# Substitutions in an antibody Fv against a PepSY domain-containing protein

The target is a PepSY domain-containing protein from Enterobacterales: MKKVFLITALSLGIVATANAAYISGDYPVCISENAFDRLHTAASHDDKEAVAKLMQTECLFLKEGFPIEKVVSQGWTSGVAHVKVYVKGSGEIIDVWTNSENLKSGKK

The starting Fv, with its heavy chain (HC) and light chain (LC) each numbered sequentially, is: VH: QVQLLQSGAELVRPGSSVKISCKASGYTFSRSYMHWVKQRPGQGLEWIGQILPEYDIIHYNGNFRDKATLTADKSSSTAYMHLSSLTSEDSAVYFCARTWGLEPIFDYWGQGTLVTVSA VL: DIQMTQSPASLSVSVGETVTITCRASENIGKRLIWYQQKQGKSPQLLVYAASSLEDGVPSRFSGSGSGTQYSLKINSLQSEDFGSYYCQHYDPTSYTFGAGTKLEIK

Structure prediction before any mutation:
Amino acid sequence: MKKVFLITALSLGIVATANAAYISGDYPVCISENAFDRLHTAASHDDKEAVAKLMQTECLFLKEGFPIEKVVSQGWTSGVAHVKVYVKGSGEIIDVWTNSENLKSGKK
Amino acid sequence: QVQLLQSGAELVRPGSSVKISCKASGYTFSRSYMHWVKQRPGQGLEWIGQILPEYDIIHYNGNFRDKATLTADKSSSTAYMHLSSLTSEDSAVYFCARTWGLEPIFDYWGQGTLVTVSA
Amino acid sequence: DIQMTQSPASLSVSVGETVTITCRASENIGKRLIWYQQKQGKSPQLLVYAASSLEDGVPSRFSGSGSGTQYSLKINSLQSEDFGSYYCQHYDPTSYTFGAGTKLEIK
Repeated sequence: MKKVFLITALSLGIVATANAAYISGDYPVCISENAFDRLHTAASHDDKEAVAKLMQTECLFLKEGFPIEKVVSQGWTSGVAHVKVYVKGSGEIIDVWTNSENLKSGKK
Repeated sequence: QVQLLQSGAELVRPGSSVKISCKASGYTFSRSYMHWVKQRPGQGLEWIGQILPEYDIIHYNGNFRDKATLTADKSSSTAYMHLSSLTSEDSAVYFCARTWGLEPIFDYWGQGTLVTVSA
Repeated sequence: DIQMTQSPASLSVSVGETVTITCRASENIGKRLIWYQQKQGKSPQLLVYAASSLEDGVPSRFSGSGSGTQYSLKINSLQSEDFGSYYCQHYDPTSYTFGAGTKLEIK
């Protein structure tokens, strides 16, 4: 019983490595869904001060070709993607939210 | 490959000003922070400030708020630092350096610009 | 502002020796610490990030350690190309603080 979840996770992990995904770099990413929603709203209202504040604290650009560890969701209708990325310094995998158009597949 | 190419050495008088440049190539200039760092002869490194050209977001070390002015020209991919009211304490090598991404690490540095303030 | 106290200020050593350089932060910095090497007349080069992670291409004789307020850079079996200055740096999104540096000279 204790190892049933481990076996299932290993099987799914093999399938997930078939396609590389990466960031185009054309759009910012945010470290929370709430921050991304605020950035989107501020940009839609041309609120330059609010955009600047978010880009100082909770949002940033990733380099072109930045690897995506996992695509959690990608909503073409909503225009929102949720992905996991590796933070080199901390060694942690974190969640970021960005425009769906920021995601590319295949080799960069 | 990423390159940061700084303008040449400056010999200037006390009380004057100087503007030094850092031309970036090999990456999207506007989407990363450009920083300036001071190094006096035989001394350590001192962070001056940063600019994000995409949104013109600028932060200064408080010690430099009345000394340095950072600007950027996105069309030429060039960052500038203007130093005013120069004294002998401003004689130093000045580096540009960039940070990009989730860890604000200085991964690329310019070659340095020597500024000498001499009576 | 967080202050970084780096020691020693200078060190005269021979090739093949082991060197330890220390850096103390005025408060807990959570391993947000970088080590740079600067050779004379050159710009700084990244050695170690996140206190202990070696940058690609850096020889394994370099190692970083520490947590909280106390951090160290160790160089095992020092080579002739390792002479120069070494700086620790604390980083935070809008605040960058360097140690005063350690000059490593040939004895």

All structures here are predictions, and every effect on binding is computed from them rather than measured.

## HC R31K

HC R31, in CDR-H1, forms a salt bridge with target D26, hydrogen-bonds to the backbone of target G25, and lies against target D26 and F61. With lysine here the mutant ranks about the same, so the starting design remains the incumbent. Lysine keeps those contacts and adds a hydrogen bond to the target D26 backbone, suggesting that either long cation will serve.

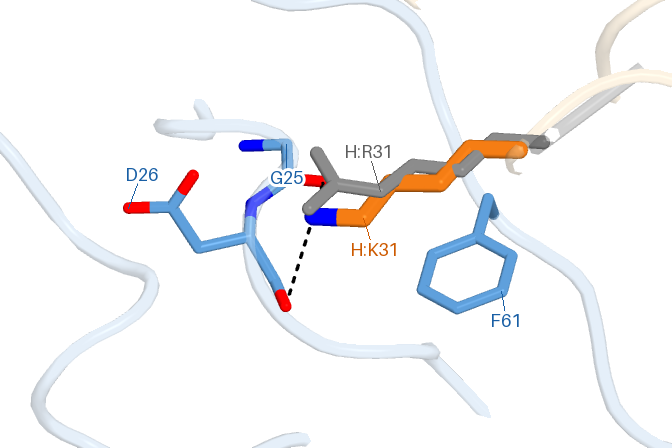
HC R31K beside target G25, D26 and F61, with the old side chain gray, the new one orange and target residues blue. In every panel, a dashed line is a polar contact in that particular model; a bond that most other predictions lack is treated as absent in the text.

## HC Y55W and HC D107S

HC Y55, in CDR-H2, rests on the hydrophobic patch of target V51, M55 and F61, while HC D107, in CDR-H3, pairs with target K63. The double mutant ranks far worse. It cannot be placed reliably on the target, so there are no new contacts to read. An oversized ring or the lost charge could be responsible, and this mutant cannot separate them.

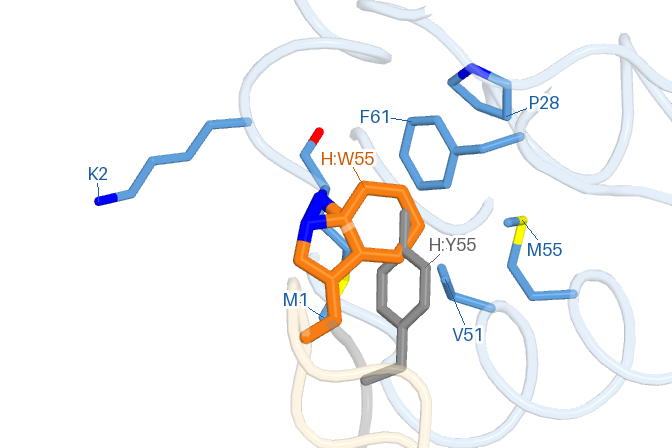
HC Y55W, with target residues including P28, V51, M55 and F61.

## HC R31M

Methionine replaces the arginine that engages target G25, D26 and F61. The result ranks far worse, with no trustworthy binding mode. Methionine is long but can neither form a salt bridge nor donate a side-chain hydrogen bond. Since lysine is tolerated, the charged tip is probably what matters.

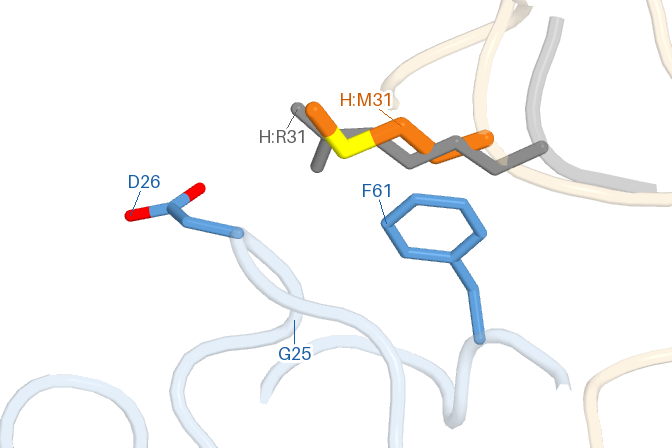
HC R31M near target G25, D26 and F61.

## HC D107G

This substitution removes the carboxylate that pairs with target K63. On its own it ranks far worse and leaves the Fv's placement uncertain. HC R98 also lies near target K63, so the aspartate may offset repulsion between them, although glycine could also loosen the loop. Losing this acid might likewise account for the earlier mutant containing HC D107S.

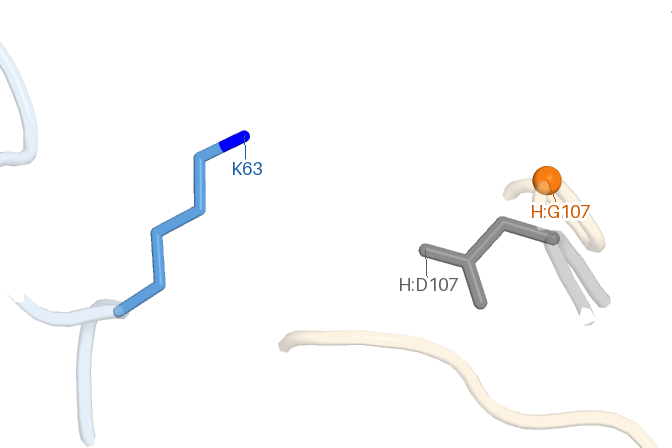
HC D107G and target K63.

## HC E54V

HC E54, in CDR-H2, lies against the ring of target F61. Valine here ranks worse, and the incumbent stands. The new side chain only grazes that ring, so its shorter reach seems to cost more than its hydrophobicity gains.

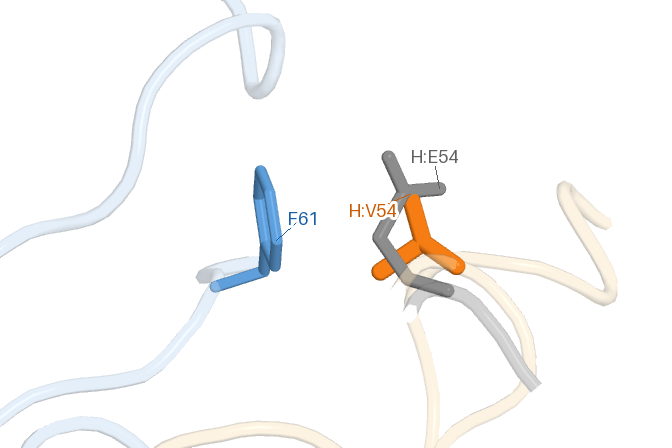
HC E54V next to target F61.

## HC S32A and LC P93H

Neither HC S32, in CDR-H1, nor LC P93, in CDR-L3, makes a consistent contact with the target. Together the substitutions rank better, and this mutant becomes the incumbent. HC A32 still has no steady partner, and LC H93 just brushes target Q56. These contacts do not explain the gain, and neither substitution can be credited alone.

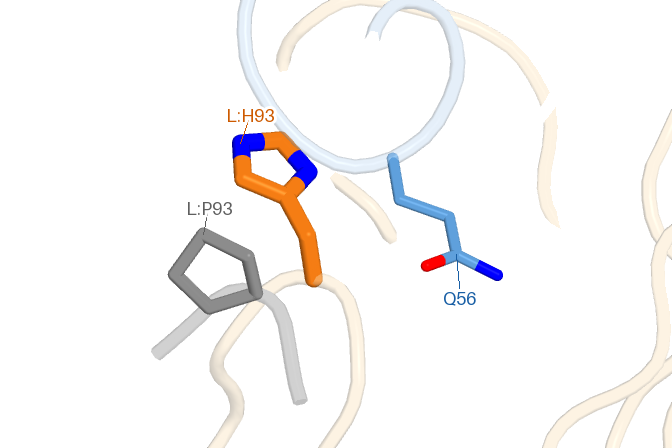
LC P93H beside target Q56.

## HC E54F

Phenylalanine now replaces the glutamate lying against target F61. The mutant ranks better and is carried forward. HC F54 packs against the same ring, and elsewhere LC D56 gains a salt bridge with target K88. Taken with the valine result, this suggests that the position needs enough reach to meet target F61, and that an aromatic ring suits that partner better than a carboxylate does.

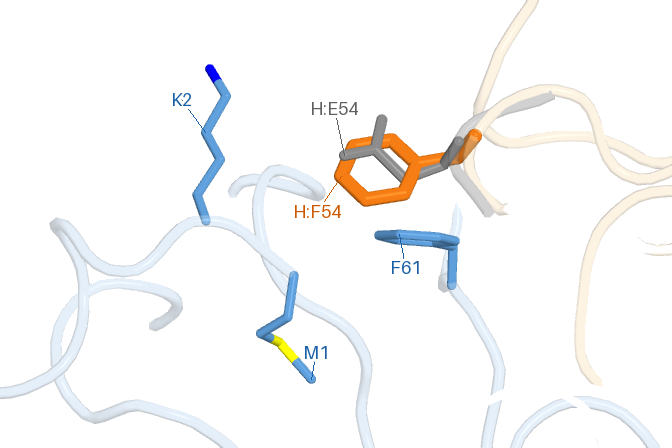
HC E54F with target M1, K2 and F61.

## HC Y55A and HC G101M

HC Y55 covers target V51, M55 and F61, whereas HC G101, in CDR-H3, only skims target L60 and F61. This pair ranks worse than the incumbent.

The Fv shifts on the target. HC A55 meets target A52, HC M101 meets target L60, HC F54 moves onto target V51 and M55, and HC E103 pairs with target K63. HC R98 is no longer close to that lysine, but HC W100 loses its hydrogen bond to the target F61 backbone and HC I57 leaves target A52. Either the missing ring or the added bulk could drive the rearrangement.

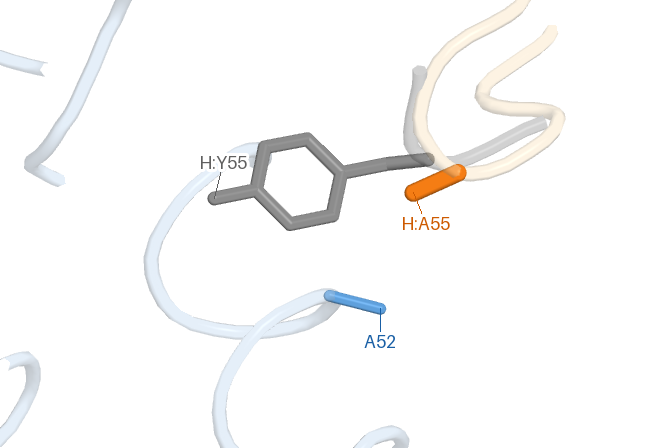
HC Y55A near target A52, with the old binder superposed on the new pose.

## HC I57V

HC I57, in CDR-H2, touches target A52, M55 and Q56. Trimming it to valine leaves the ranking essentially unchanged, so isoleucine stays. Valine keeps target A52 and Q56 but gives up target M55, which HC L52 picks up, perhaps in compensation. LC S53 also gains a hydrogen bond to the target G89 backbone.

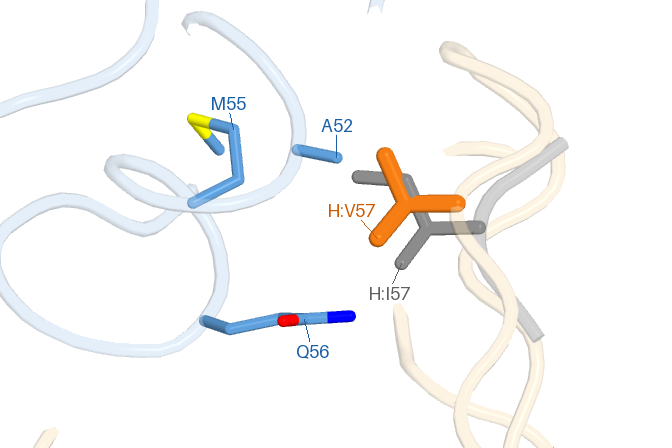
HC I57V alongside target A52, M55 and Q56.

## HC Y33I

HC Y33, in CDR-H1, makes only glancing contact with target M55 and Q56. The isoleucine mutant ranks worse. HC I33 has no persistent target contact, although HC L52 gains one with target M55. The tyrosine may contribute more than its light touch implies, through its reach or by supporting neighbouring loops.

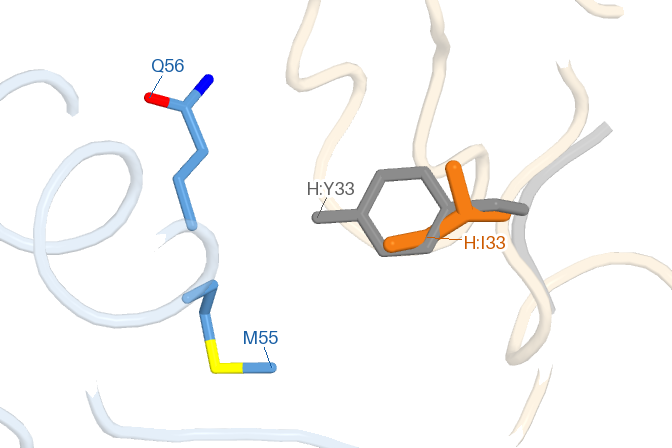
HC Y33I with target M55 and Q56.

## LC A50H

LC A50, in CDR-L2, sits against G89 in a target loop. Histidine here ranks better, giving a new incumbent. The larger side chain spans target G89 and S90. Nearby, HC E103 gains a hydrogen bond to the backbone of target S90 and LC S53 to that of target G89, while HC L52 settles against target M55. Fuller coverage of the loop, with its backbone better engaged, is the likely benefit.

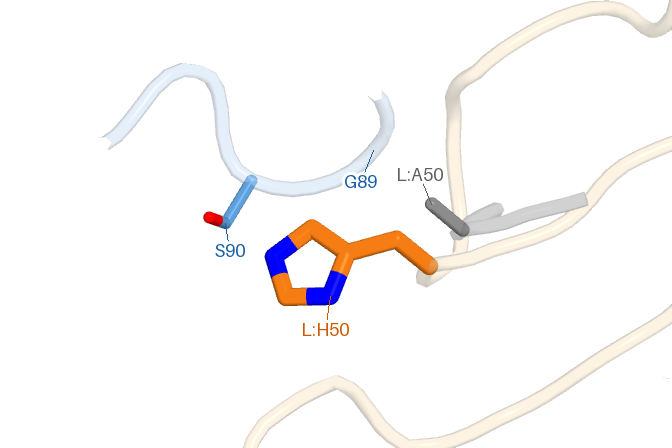
LC A50H beside target G89 and S90.

## HC Y33I and HC Y55F

In this incumbent, HC Y33 hydrogen-bonds to the backbone of target M55, and HC Y55 still covers target V51, M55 and F61. Changing both gives a mutant that ranks worse. HC F55 keeps the hydrophobic contacts, but HC I33 disengages. HC R31 also stops packing against target G25, and HC E103 loses its bond to target S90. Suspicion falls on HC Y33I, which has already ranked worse alone.

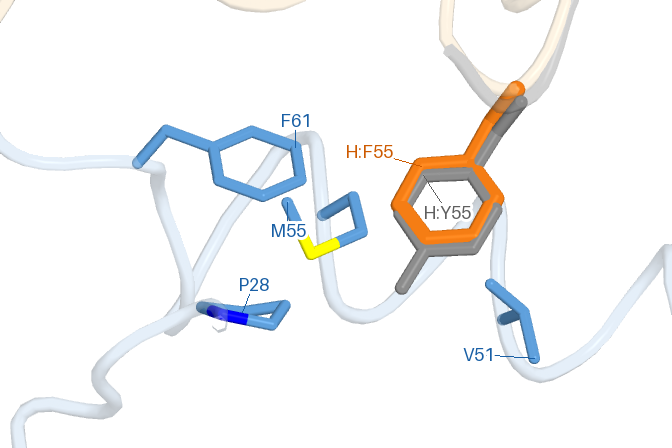
HC Y55F in the double mutant, with target P28, V51, M55 and F61.

## HC Y55F

Here the only change is removal of the hydroxyl from the ring lying on target V51, M55 and F61. The mutant ranks about level with the incumbent, which is retained. Phenylalanine holds the same patch and also reaches target P28. The hydroxyl therefore looks dispensable, which strengthens the case against HC Y33I in the preceding pair.

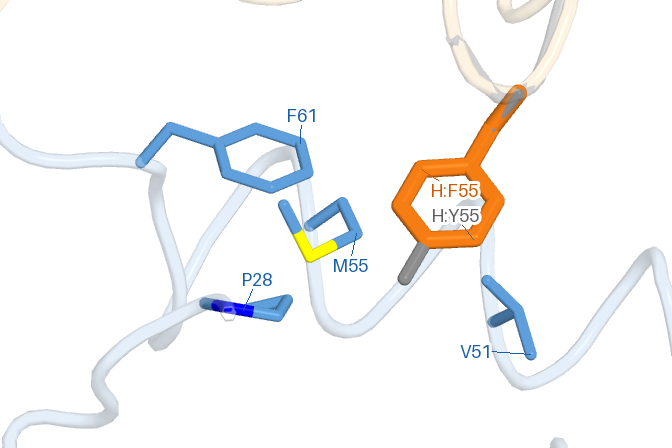
HC Y55F alone, with target P28, V51, M55 and F61.

## HC Q50G

HC Q50, in CDR-H2, lightly touches target Q56. Removing its side chain makes the design rank worse. Glycine has no regular target contact, and target Q56 leaves HC I57 to pack and hydrogen-bond with HC H59. The hydrogen bonds from HC Y33 to target M55 and from HC E103 to target S90 disappear. The glutamine may thus help position its neighbours, or glycine may make this segment too flexible.

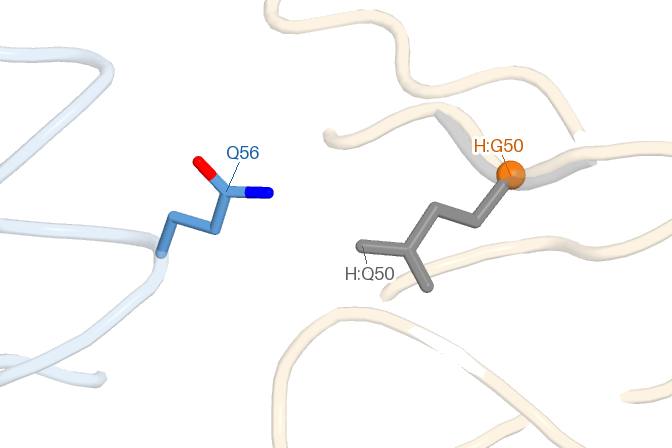
HC Q50G near target Q56.

## HC I57T and LC H50N

HC I57 lies on A52, M55 and Q56 of the target's helical surface, and LC H50 covers target G89 and S90. This combination ranks far worse. HC T57 retains only target A52, while LC N50 trades the histidine's packing for a hydrogen bond to the target G89 backbone.

HC D56 gains a salt bridge with target K48 and HC L102 exchanges target I94 for V87, but HC E103 no longer packs against target V87 and G89. Thinner packing on both helix and loop probably explains the drop, though each substitution's share is unknown.

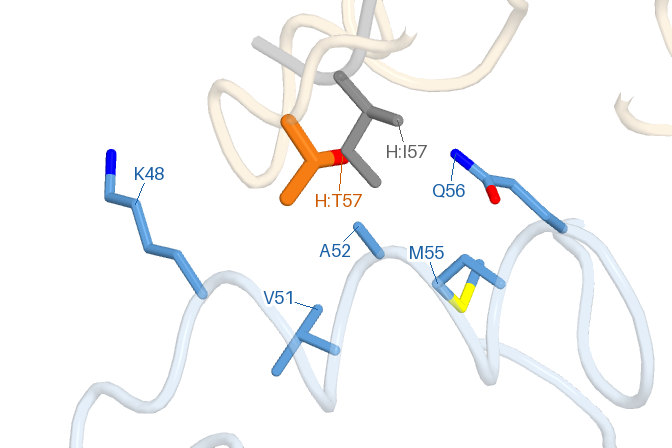
HC I57T with target K48, V51, A52, M55 and Q56.

## The design with HC S32A, HC E54F, LC A50H and LC P93H

The best design overall carries these four substitutions, ranks far better than the start and has a confidently predicted interface. Its sequence is: VH: QVQLLQSGAELVRPGSSVKISCKASGYTFSRAYMHWVKQRPGQGLEWIGQILPFYDIIHYNGNFRDKATLTADKSSSTAYMHLSSLTSEDSAVYFCARTWGLEPIFDYWGQGTLVTVSA VL: DIQMTQSPASLSVSVGETVTITCRASENIGKRLIWYQQKQGKSPQLLVYHASSLEDGVPSRFSGSGSGTQYSLKINSLQSEDFGSYYCQHYDHTSYTFGAGTKLEIK

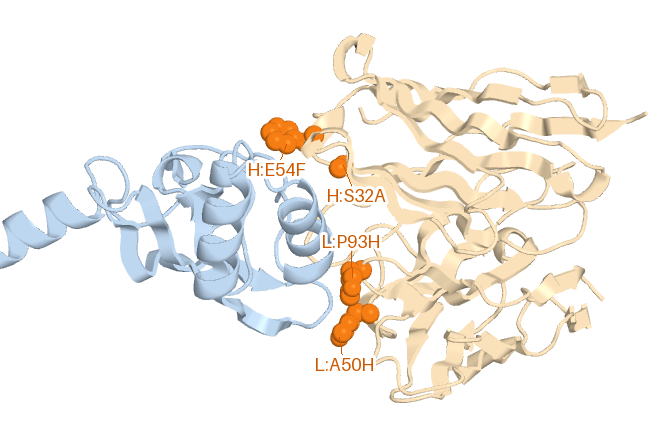
The whole final complex, with the target pale blue, the binder pale orange and side chains that differ from the start as orange spheres.

The predictions favor a binder that answers target D26 and K63 with opposite charges: arginine or lysine at HC 31, and aspartate at HC 107. On the hydrophobic surface around target V51, M55 and F61, they favor phenylalanine at HC 54 and tyrosine or phenylalanine at HC 55, with isoleucine or valine at HC 57 against the adjoining helix. HC W100 bonds to the target F61 backbone and HC L102 packs among target L60, L62 and I94, although neither is varied here.

At the target loop containing G89 and S90, the models prefer histidine to alanine at LC 50, accompanied by hydrogen bonds from HC E103 and LC S53 to the loop's backbone. Near target M55 and Q56 they favor keeping HC Y33 and HC Q50. LC H93 ends up against target Q56 and T57, but its contribution cannot be separated from that of HC S32A.

For predicted binding, the things to avoid are neutralizing HC 31 or HC 107, putting a short branched side chain at HC 54, and cutting back HC Y33 or HC Q50 because their contacts look slight. The predictions also disfavor HC Y55A with HC G101M, and HC I57T with LC H50N, though these are judged only as pairs.